The starting design is a nanobody directed at a bacterial KOW domain-containing protein, possibly a single domain of a longer chain. It has no reliable position on this target, so none of its contacts can be assigned. All structures and binding changes here are a computational model's predictions, not measurements.

Target: MAPGALADSEVEDVLRRVDAAAVEPRPKLVFAVGQKVKIVDGPFRDFTGTVEEFNPERSRVKVSLSIFGRPVPVVLEPVQLEAA

Starting design: QVQLVESGGGLAQAGGSLRLSCAASGRTSSIVLYAWFRQPPGKEREFVAAGFRSGDGTYYADSVKGRFTISRDNAKNTVYLQMNSLKPEDTAVYYCAAAARKVGSPTEYESYWGQGTQVTVSS

Modelled complex:
Amino acid sequence: MAPGALADSEVEDVLRRVDAAAVEPRPKLVFAVGQKVKIVDGPFRDFTGTVEEFNPERSRVKVSLSIFGRPVPVVLEPVQLEAA
Amino acid sequence: QVQLVESGGGLAQAGGSLRLSCAASGRTSSIVLYAWFRQPPGKEREFVAAGFRSGDGTYYADSVKGRFTISRDNAKNTVYLQMNSLKPEDTAVYYCAAAARKVGSPTEYESYWGQGTQVTVSS
């Protein structure tokens, strides 16, 4: 098979990659109250904390940072968090 | 590795102002976040304000928003708390705190605390 010819599987692979890139990793994330999380984006990156409230309708997660051993309440978006 | 020393506490009248200072020494370049906490009489220590050493953001407890301002002077390794419109319920020991990155561990933090400074607001 000559290298310059495109097979249907190569076209499907390109479309699948485009479709995968077009499917945004949007926050379908669910966080439970009391869940430990790590912040992966924003100025609190690399801090950890505990979920105090989760409002998926407003894309808001209230997180109590644990770094001082006392609650430091911050409001973040689900995409800034991952399960710790 | 980091030492914090508060100053500027004292007596104030309701409606008055005070400015607290917190001088940091030691491995101050490892500090990423400064904070102020307070412990009212007979209560647990509670969050007041936090600010990044970088200047990227500040955060306040609802009870002090609009009245207190955290700031820093990185050249002096000093963080400040400007307290305006003071109320008797602001009476507390105020503590400076800092979060610093651990040596050899870029994702881990240690917390450091000052000794506290008393603020008393009379009506």
């Amino acid at each position: 098979m000559a290298p310059g010819a495109l097979a249907d599987s190569e076209v499907e692979d390109v479309l699948r990659r485009v479709d995968a890139a077009a499917v945004e990793p949007r926050p379908k994330l669910v966080f439970a109250v009391g869940q430990k999380v790590k912040i992966v984006d924003g100025p609190f990156r690399d801090f950890t904390g505990t979920v105090e409230e989760f409002n998926p309708e407003r894309s808001r997660v209230k997180v109590s940072l644990s770094i001082f051993g006392r609650p430091v309440p911050v409001v973040l978006e689900p995409v800034q968090l991952e399960a710790a | 590795q980091v030492q914090l020393v508060e100053s500027g506490g004292g007596l104030a009248q309701a409606g008055g102002s005070l400015r607290l200072s917190c001088a940091a020494s030691g491995r101050t370049s490892s500090i990423v976040l400064y904070a102020w906490f307070r412990q009212p009489p007979g209560k647990e220590r509670e969050f007041v304000a936090a600010g990044f050493r970088s200047g990227d953001g500040t955060y306040y407890a609802d009870s002090v928003k609009g009245r207190f301002t955290i700031s820093r002077d990185n050249a002096k390794n000093t963080v400040y708390l400007q307290m305006n419109s003071l109320k008797p319920e602001d009476t507390a020991v105020y503590y400076c705190a800092a979060a610093a990155r651990k040596v050899g561990s870029p994702t881990e933090y240690e917390s450091y605390w000052g000794q506290g400074t008393q603020v008393t607001v009379s009506s």

Numbering runs sequentially along each chain, not by an antibody scheme. Each variant is built on and compared with the incumbent, the best design so far. Replacements are always in the binder and carry forward only when their variant becomes the incumbent.

## Variant 1: positions 33 and 99

Q: Neither L33 in CDR1 nor A99 in CDR3 has a known partner. What do L33->Y and A99->M do?

A: Predicted affinity is lower. Both side chains grow, but the binder still has no dependable pose, so contacts cannot explain the drop.

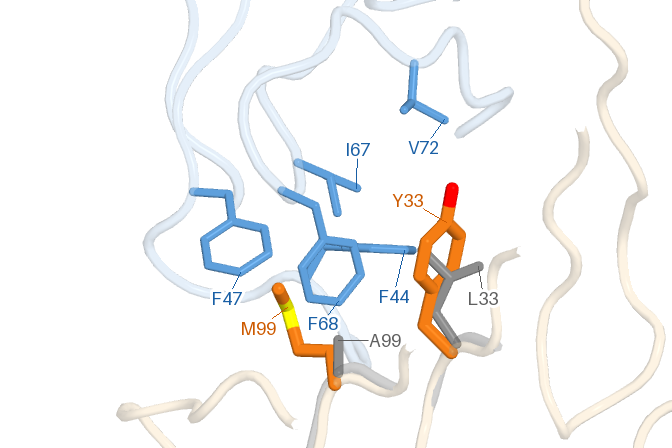
L33->Y and A99->M near target F44, F47 and F68, with the old binder overlaid on the new pose, old side chains gray, new ones orange and target residues blue. Each close-up shows one of several predicted models, with close polar atoms joined by dashes; a bond that most other predictions lack is treated as absent in the text.

## Variant 2: positions 56 and 59

Q: In CDR2, also without assigned contacts, D56->N removes a charge and Y59->F removes a hydroxyl. How does the design respond?

A: Predicted affinity is essentially unchanged, and the starting design stays. With placement still uncertain, this says little about either group's role at an interface.

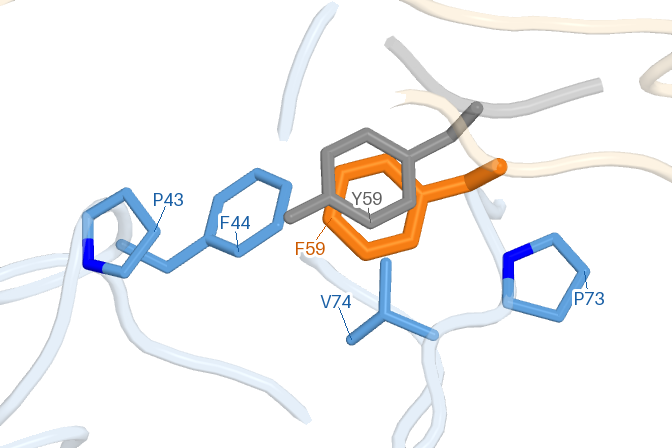
Y59->F beside target P43, F44 and V74.

## Variant 3: positions 59, 98 and 99

Q: What if Y59->F is combined with A98->G and A99->H in CDR3, all at positions with no established partners?

A: The combination lowers predicted affinity. Glycine adds flexibility and histidine adds polar bulk, but no trustworthy pose shows whether either matters.

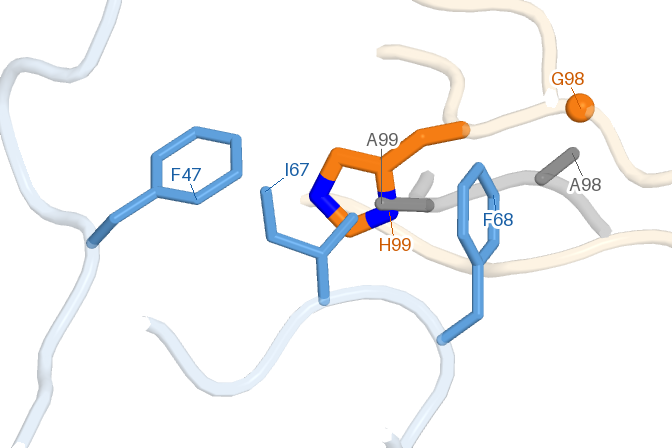
A99->H and A98->G near target F47, I67 and F68.

## Variant 4: positions 52 and 99

Q: F52 in CDR2 and A99 have no defined contacts. What comes of enlarging both through F52->W and A99->Y?

A: The result is lower predicted affinity. The added aromatic surface yields no settled pose, and the cause remains open.

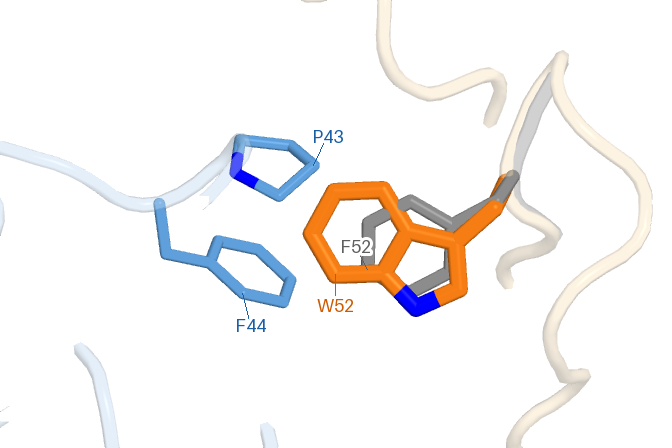
F52->W near target P43 and F44, with the old binder overlaid on the new pose.

## Variant 5: positions 97 and 106

Q: Two more CDR3 residues without known partners change, through A97->L and P106->V. What follows?

A: Predicted affinity falls. Leucine adds bulk and valine frees the backbone from proline's constraint, but the binder remains too poorly placed for a structural explanation.

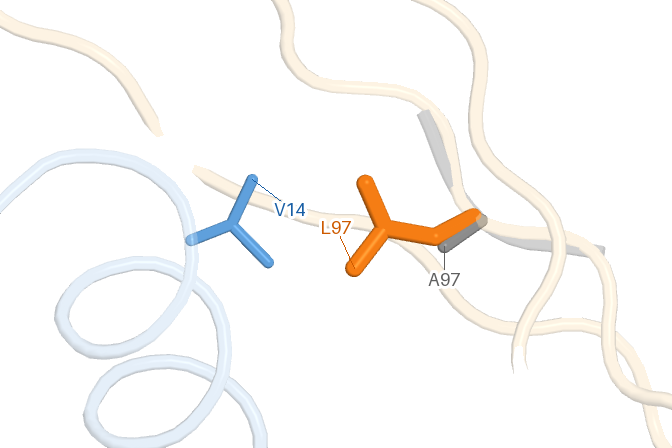
A97->L near target V14, with the old binder overlaid on the new pose.

## Variant 6: positions 52, 57 and 111

Q: F52->S and G57->S alter CDR2 while S111->P alters CDR3, again with no prior contacts to go on. How does this variant fare?

A: Predicted affinity is far higher, and this becomes the incumbent. A well-defined pose appears, with binder S52 against target P43, S57 against target G42 and P43, and P111 against target F68. Shrinking residue 52 may let CDR2 approach the target's G42–P43 loop, while proline may steady CDR3. The three replacements share the credit.

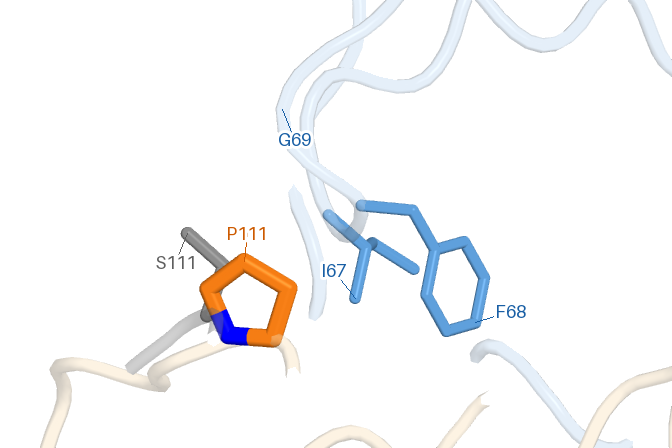
S111->P beside target I67, F68 and G69.

## Variant 7: positions 52 and 57

Q: Binder S52 rests on target P43, and S57 on target G42 and P43. What happens with S52->Y and S57->D?

A: Predicted affinity is much lower, and the pose becomes unreliable. Tyrosine may be too large for this close approach, and aspartate may put an unpaired charge against a nonpolar loop.

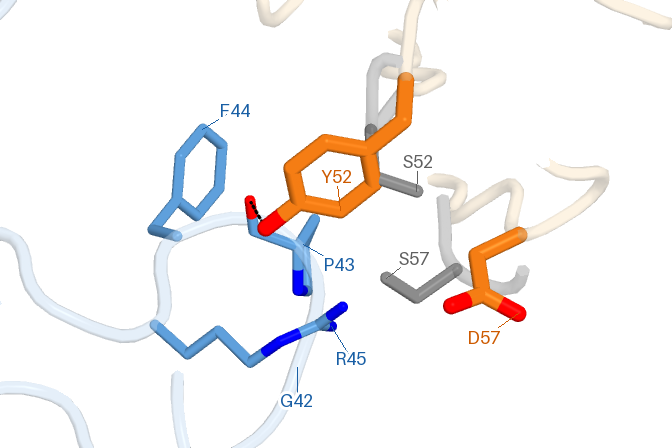
S52->Y and S57->D near target G42, P43 and F44.

## Variant 8: positions 58, 59 and 109

Q: Binder T58 grazes target P43. Y59 lies against target F44 and V74 and hydrogen-bonds to the backbone of V75, while Y109 in CDR3 meets target F47. What do T58->I, Y59->L and Y109->E bring?

A: They bring a steep fall in predicted affinity, and the binder no longer docks convincingly. Leucine cannot make the tyrosine's side-chain hydrogen bond, and glutamate is a poor partner for phenylalanine. Either could contribute.

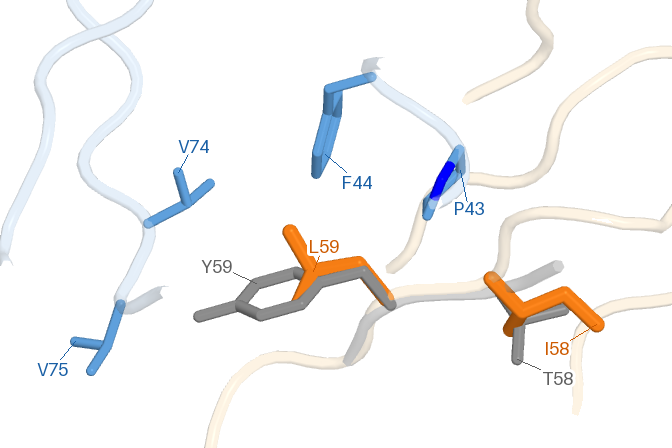
Y59->L and T58->I near target P43, F44, V74 and V75, with the variant overlaid on the earlier pose.

## Variant 9: positions 33 and 58

Q: Binder L33 nestles among target P43, F44, F47, I67 and F68, while T58 only brushes target P43. What is the effect of L33->T with T58->I?

A: Predicted affinity is lower. T33 keeps target P43, F44 and F47 and hydrogen-bonds to the P43 backbone, but loses I67 and F68. Binder I58 stays marginal. Elsewhere contacts shift: binder F47 trades target V72 for V74, and binder A35 leaves target F68. The new hydrogen bond probably cannot make up for leucine's nonpolar reach.

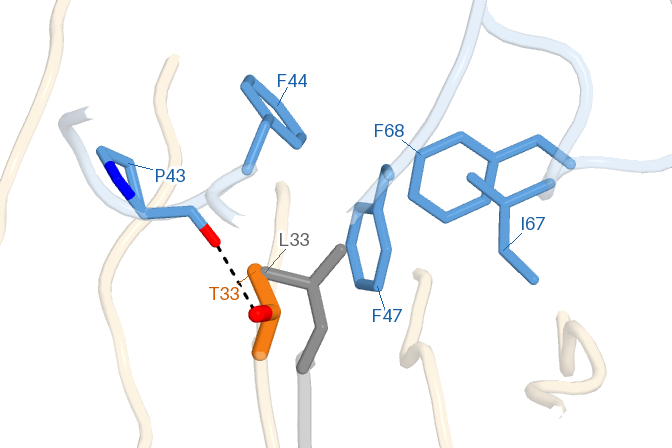
L33->T among target P43, F44, F47, I67 and F68.

## Variant 10: positions 109 and 111

Q: Binder Y109 touches target F47, and P111 touches target F68. Where do Y109->T and P111->Y lead?

A: They lead to higher predicted affinity and a new incumbent. T109 still meets target F47, Y111 reaches both I67 and F68, and binder framework residue F37 gains contact with target R70. Tyrosine's wider coverage of this hydrophobic patch is a plausible reason, though it is not tested alone.

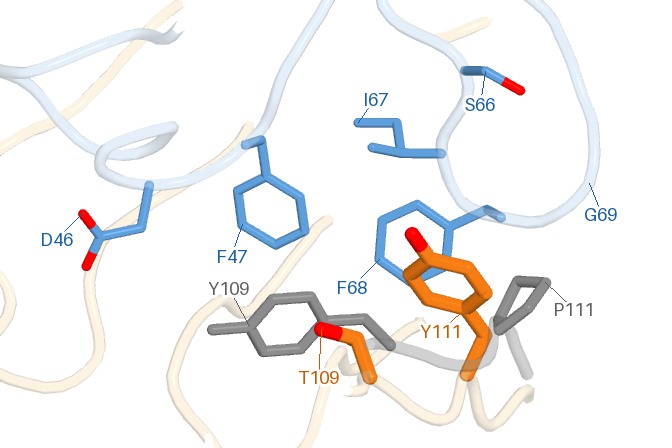
P111->Y and Y109->T near target F47, I67 and F68.

## Variant 11: positions 51, 57 and 111

Q: Binder G51 skims target P43, S57 contacts target G42 and P43, and Y111 covers target I67 and F68. What results from G51->L, S57->T and Y111->R?

A: Predicted affinity drops sharply, with no credible pose remaining. Added bulk may crowd CDR2, and arginine would bring charge to a greasy patch. These effects cannot be separated.

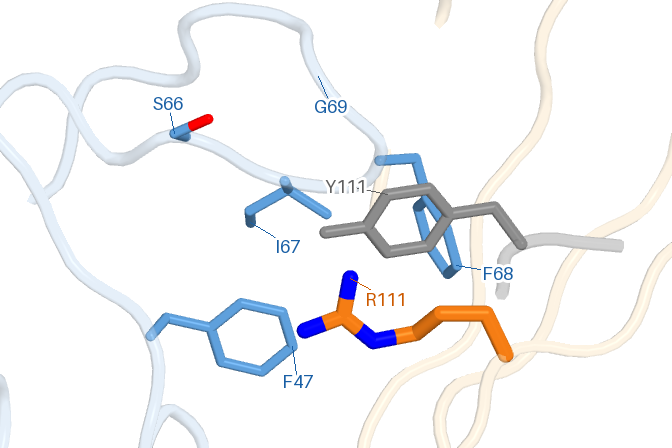
Y111->R near target F47, I67 and F68.

## Variant 12: positions 55 and 109

Q: Binder G55 in CDR2 has no consistent target contact, and T109 touches target F47. How do G55->S and T109->Y compare?

A: Predicted affinity is higher, and this variant takes over as incumbent. S55 likewise has no steady partner, and the restored Y109 meets the same target F47. The contacts do not explain the gain, although a ring may fit phenylalanine better, or serine may restrain CDR2.

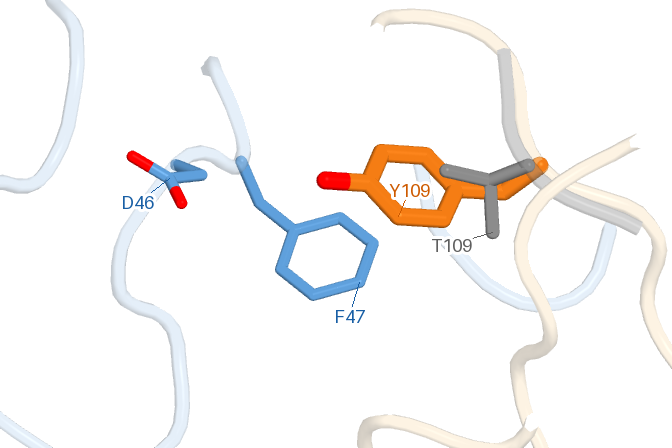
T109->Y beside target D46 and F47.

## Variant 13: positions 57 and 111

Q: With binder S57 on target G42 and P43, and Y111 on target I67 and F68, what do S57->A and Y111->W do?

A: Predicted affinity ends up far lower. A57 keeps the same partners and W111 even adds target F47, but binder F37 loses target R70 and binder A99 loses target F68. The larger ring may disturb neighbouring packing, though the missing serine hydroxyl could also matter.

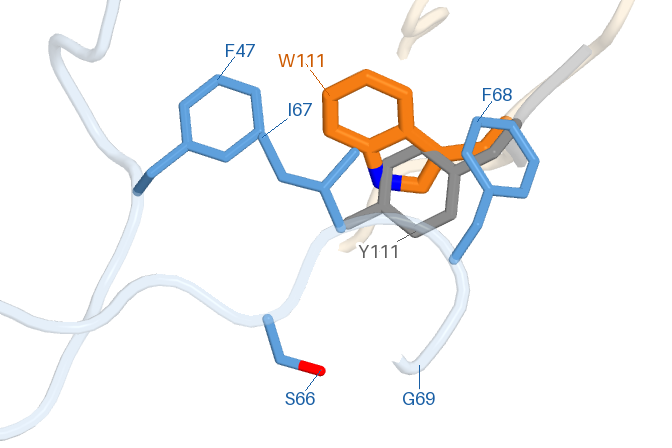
Y111->W near target F47, I67 and F68.

## Variant 14: positions 33 and 35

Q: In CDR1, L33 now contacts target P43, F44, F47 and F68, and A35 contacts target F68. What if L33->V shrinks one while A35->F enlarges the other?

A: The loss of predicted affinity is large. V33 retains only target F47, and F35 meets target F44 and I67 instead of F68. Binder V32 also loses target F47, and binder A99 loses target F68. Moving the bulk probably spoils the fit around the target's rings.

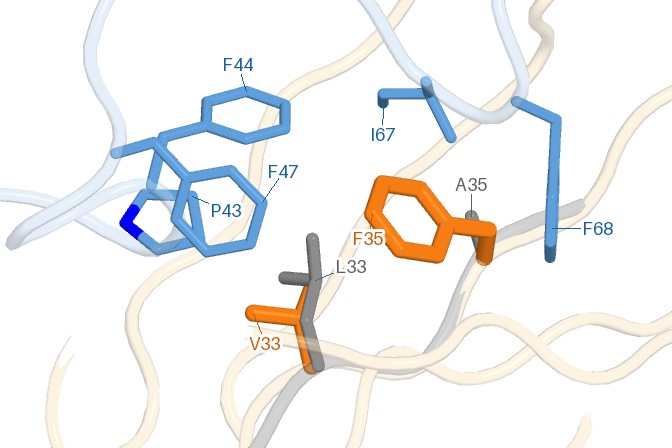
L33->V and A35->F among target F44, F47, I67 and F68.

## Variant 15: positions 32, 33 and 59

Q: Binder V32 touches target F47, L33 sits among the target's phenylalanines, and Y59 spans target F44, V74 and the V75 backbone. What comes of V32->W, L33->F and Y59->G?

A: Predicted affinity is much lower, and placement becomes uncertain. The new rings may overfill the CDR1 contact, while glycine removes everything the tyrosine side chain offered.

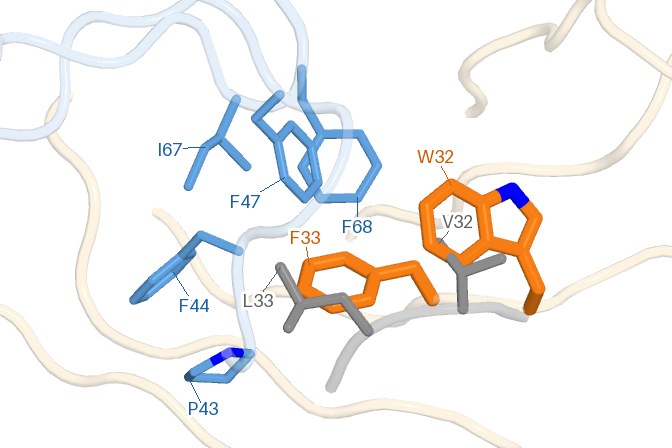
L33->F and V32->W near target F44, F47 and F68.

## Variant 16: positions 59 and 111

Q: Binder Y59 lies on target F44 and V74 and hydrogen-bonds to the V75 backbone, while Y111 meets target I67 and F68. What happens with Y59->F and Y111->L?

A: Predicted affinity falls a long way, and the pose is no longer dependable. Phenylalanine lacks the hydrogen-bonding hydroxyl, and leucine lacks a flat ring, so either may be responsible. Y59->F also appears in the neutral variant 2, but that design has no settled interface to lose.

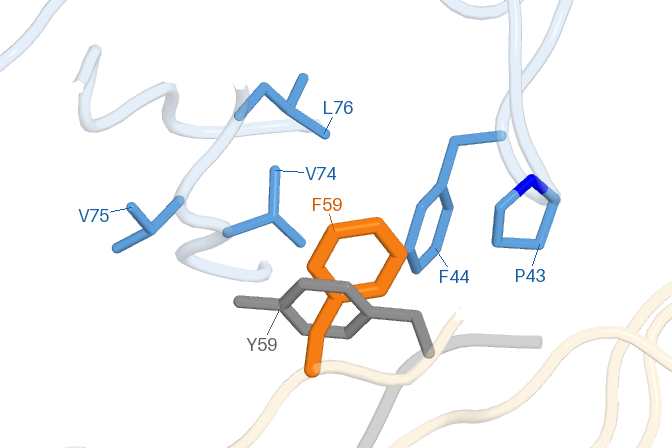
Y59->F near target F44, V74 and V75.

## Variant 17: positions 50, 51 and 52

Q: Binder A50 contacts target F44, G51 lightly touches target P43, and S52 rests on that proline. What do A50->G, G51->H and S52->A do?

A: Predicted affinity is far lower, and no reliable pose emerges. Histidine may crowd the target loop, as leucine may in variant 11, but the loss of a methyl and a hydroxyl alongside it could also contribute.

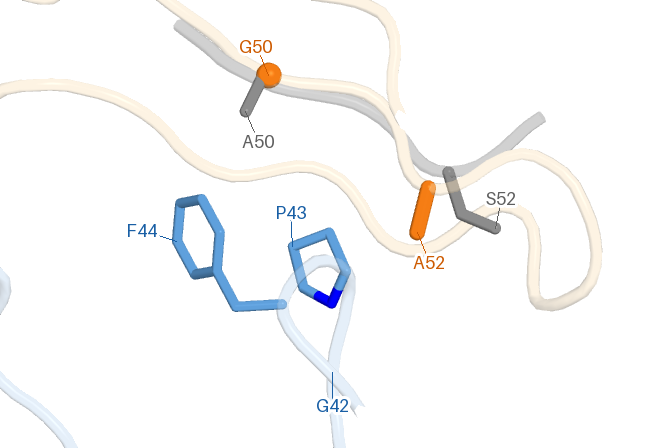
S52->A and A50->G near target G42, P43 and F44, with the variant overlaid on the earlier pose.

## What the target wants

The best design is variant 12, with a well-defined modelled interface and far higher predicted affinity than the start. Its net replacements are F52->S, G55->S, G57->S and S111->Y.

Final design: QVQLVESGGGLAQAGGSLRLSCAASGRTSSIVLYAWFRQPPGKEREFVAAGSRSSDSTYYADSVKGRFTISRDNAKNTVYLQMNSLKPEDTAVYYCAAAARKVGSPTEYEYYWGQGTQVTVSS

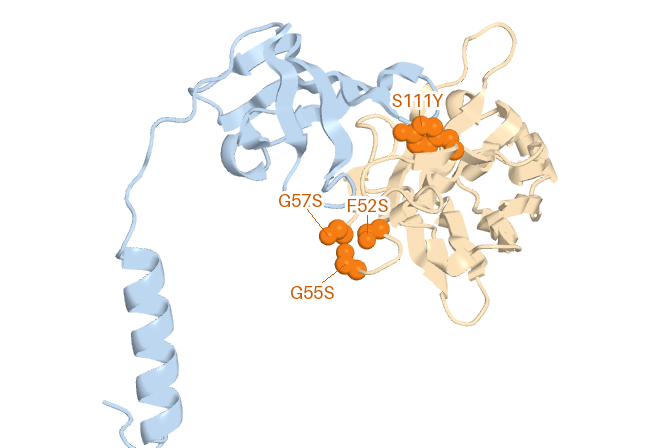
The whole final complex, with the target pale blue, the binder pale orange and side chains that differ from the start as orange spheres.

The predictions favor a closely fitted, mostly nonpolar surface around target F44, F47 and F68. Binder L33 reaches these rings and target P43, flanked by V32 and the small A35, A50, A97 and A99. Tyrosine is favored at binder 111, against target I67 and F68, and at 59, where it combines packing with a hydrogen bond to the target V75 backbone. At binder 109, both tyrosine and threonine reach target F47, and the best design has tyrosine.

Beside target G42 and P43, the predictions favor small residues: glycine at binder 51 and serine at 52 and 57. The framework contributes too, with binder F37 and W113 against target F68 and R70, and binder F47 against target F44 and V72. Binder R45 lies against the like-charged target R70, a pairing no variant tests directly.

Because every variant combines replacements, the warnings for individual positions are inferences. The predictions disfavor bulk at binder 35, 51, 52 and 99, charge at 57, 109 and 111, and replacing L33 or Y59. Even at binder 111, a larger ring that touches more of the target does not come with higher predicted affinity.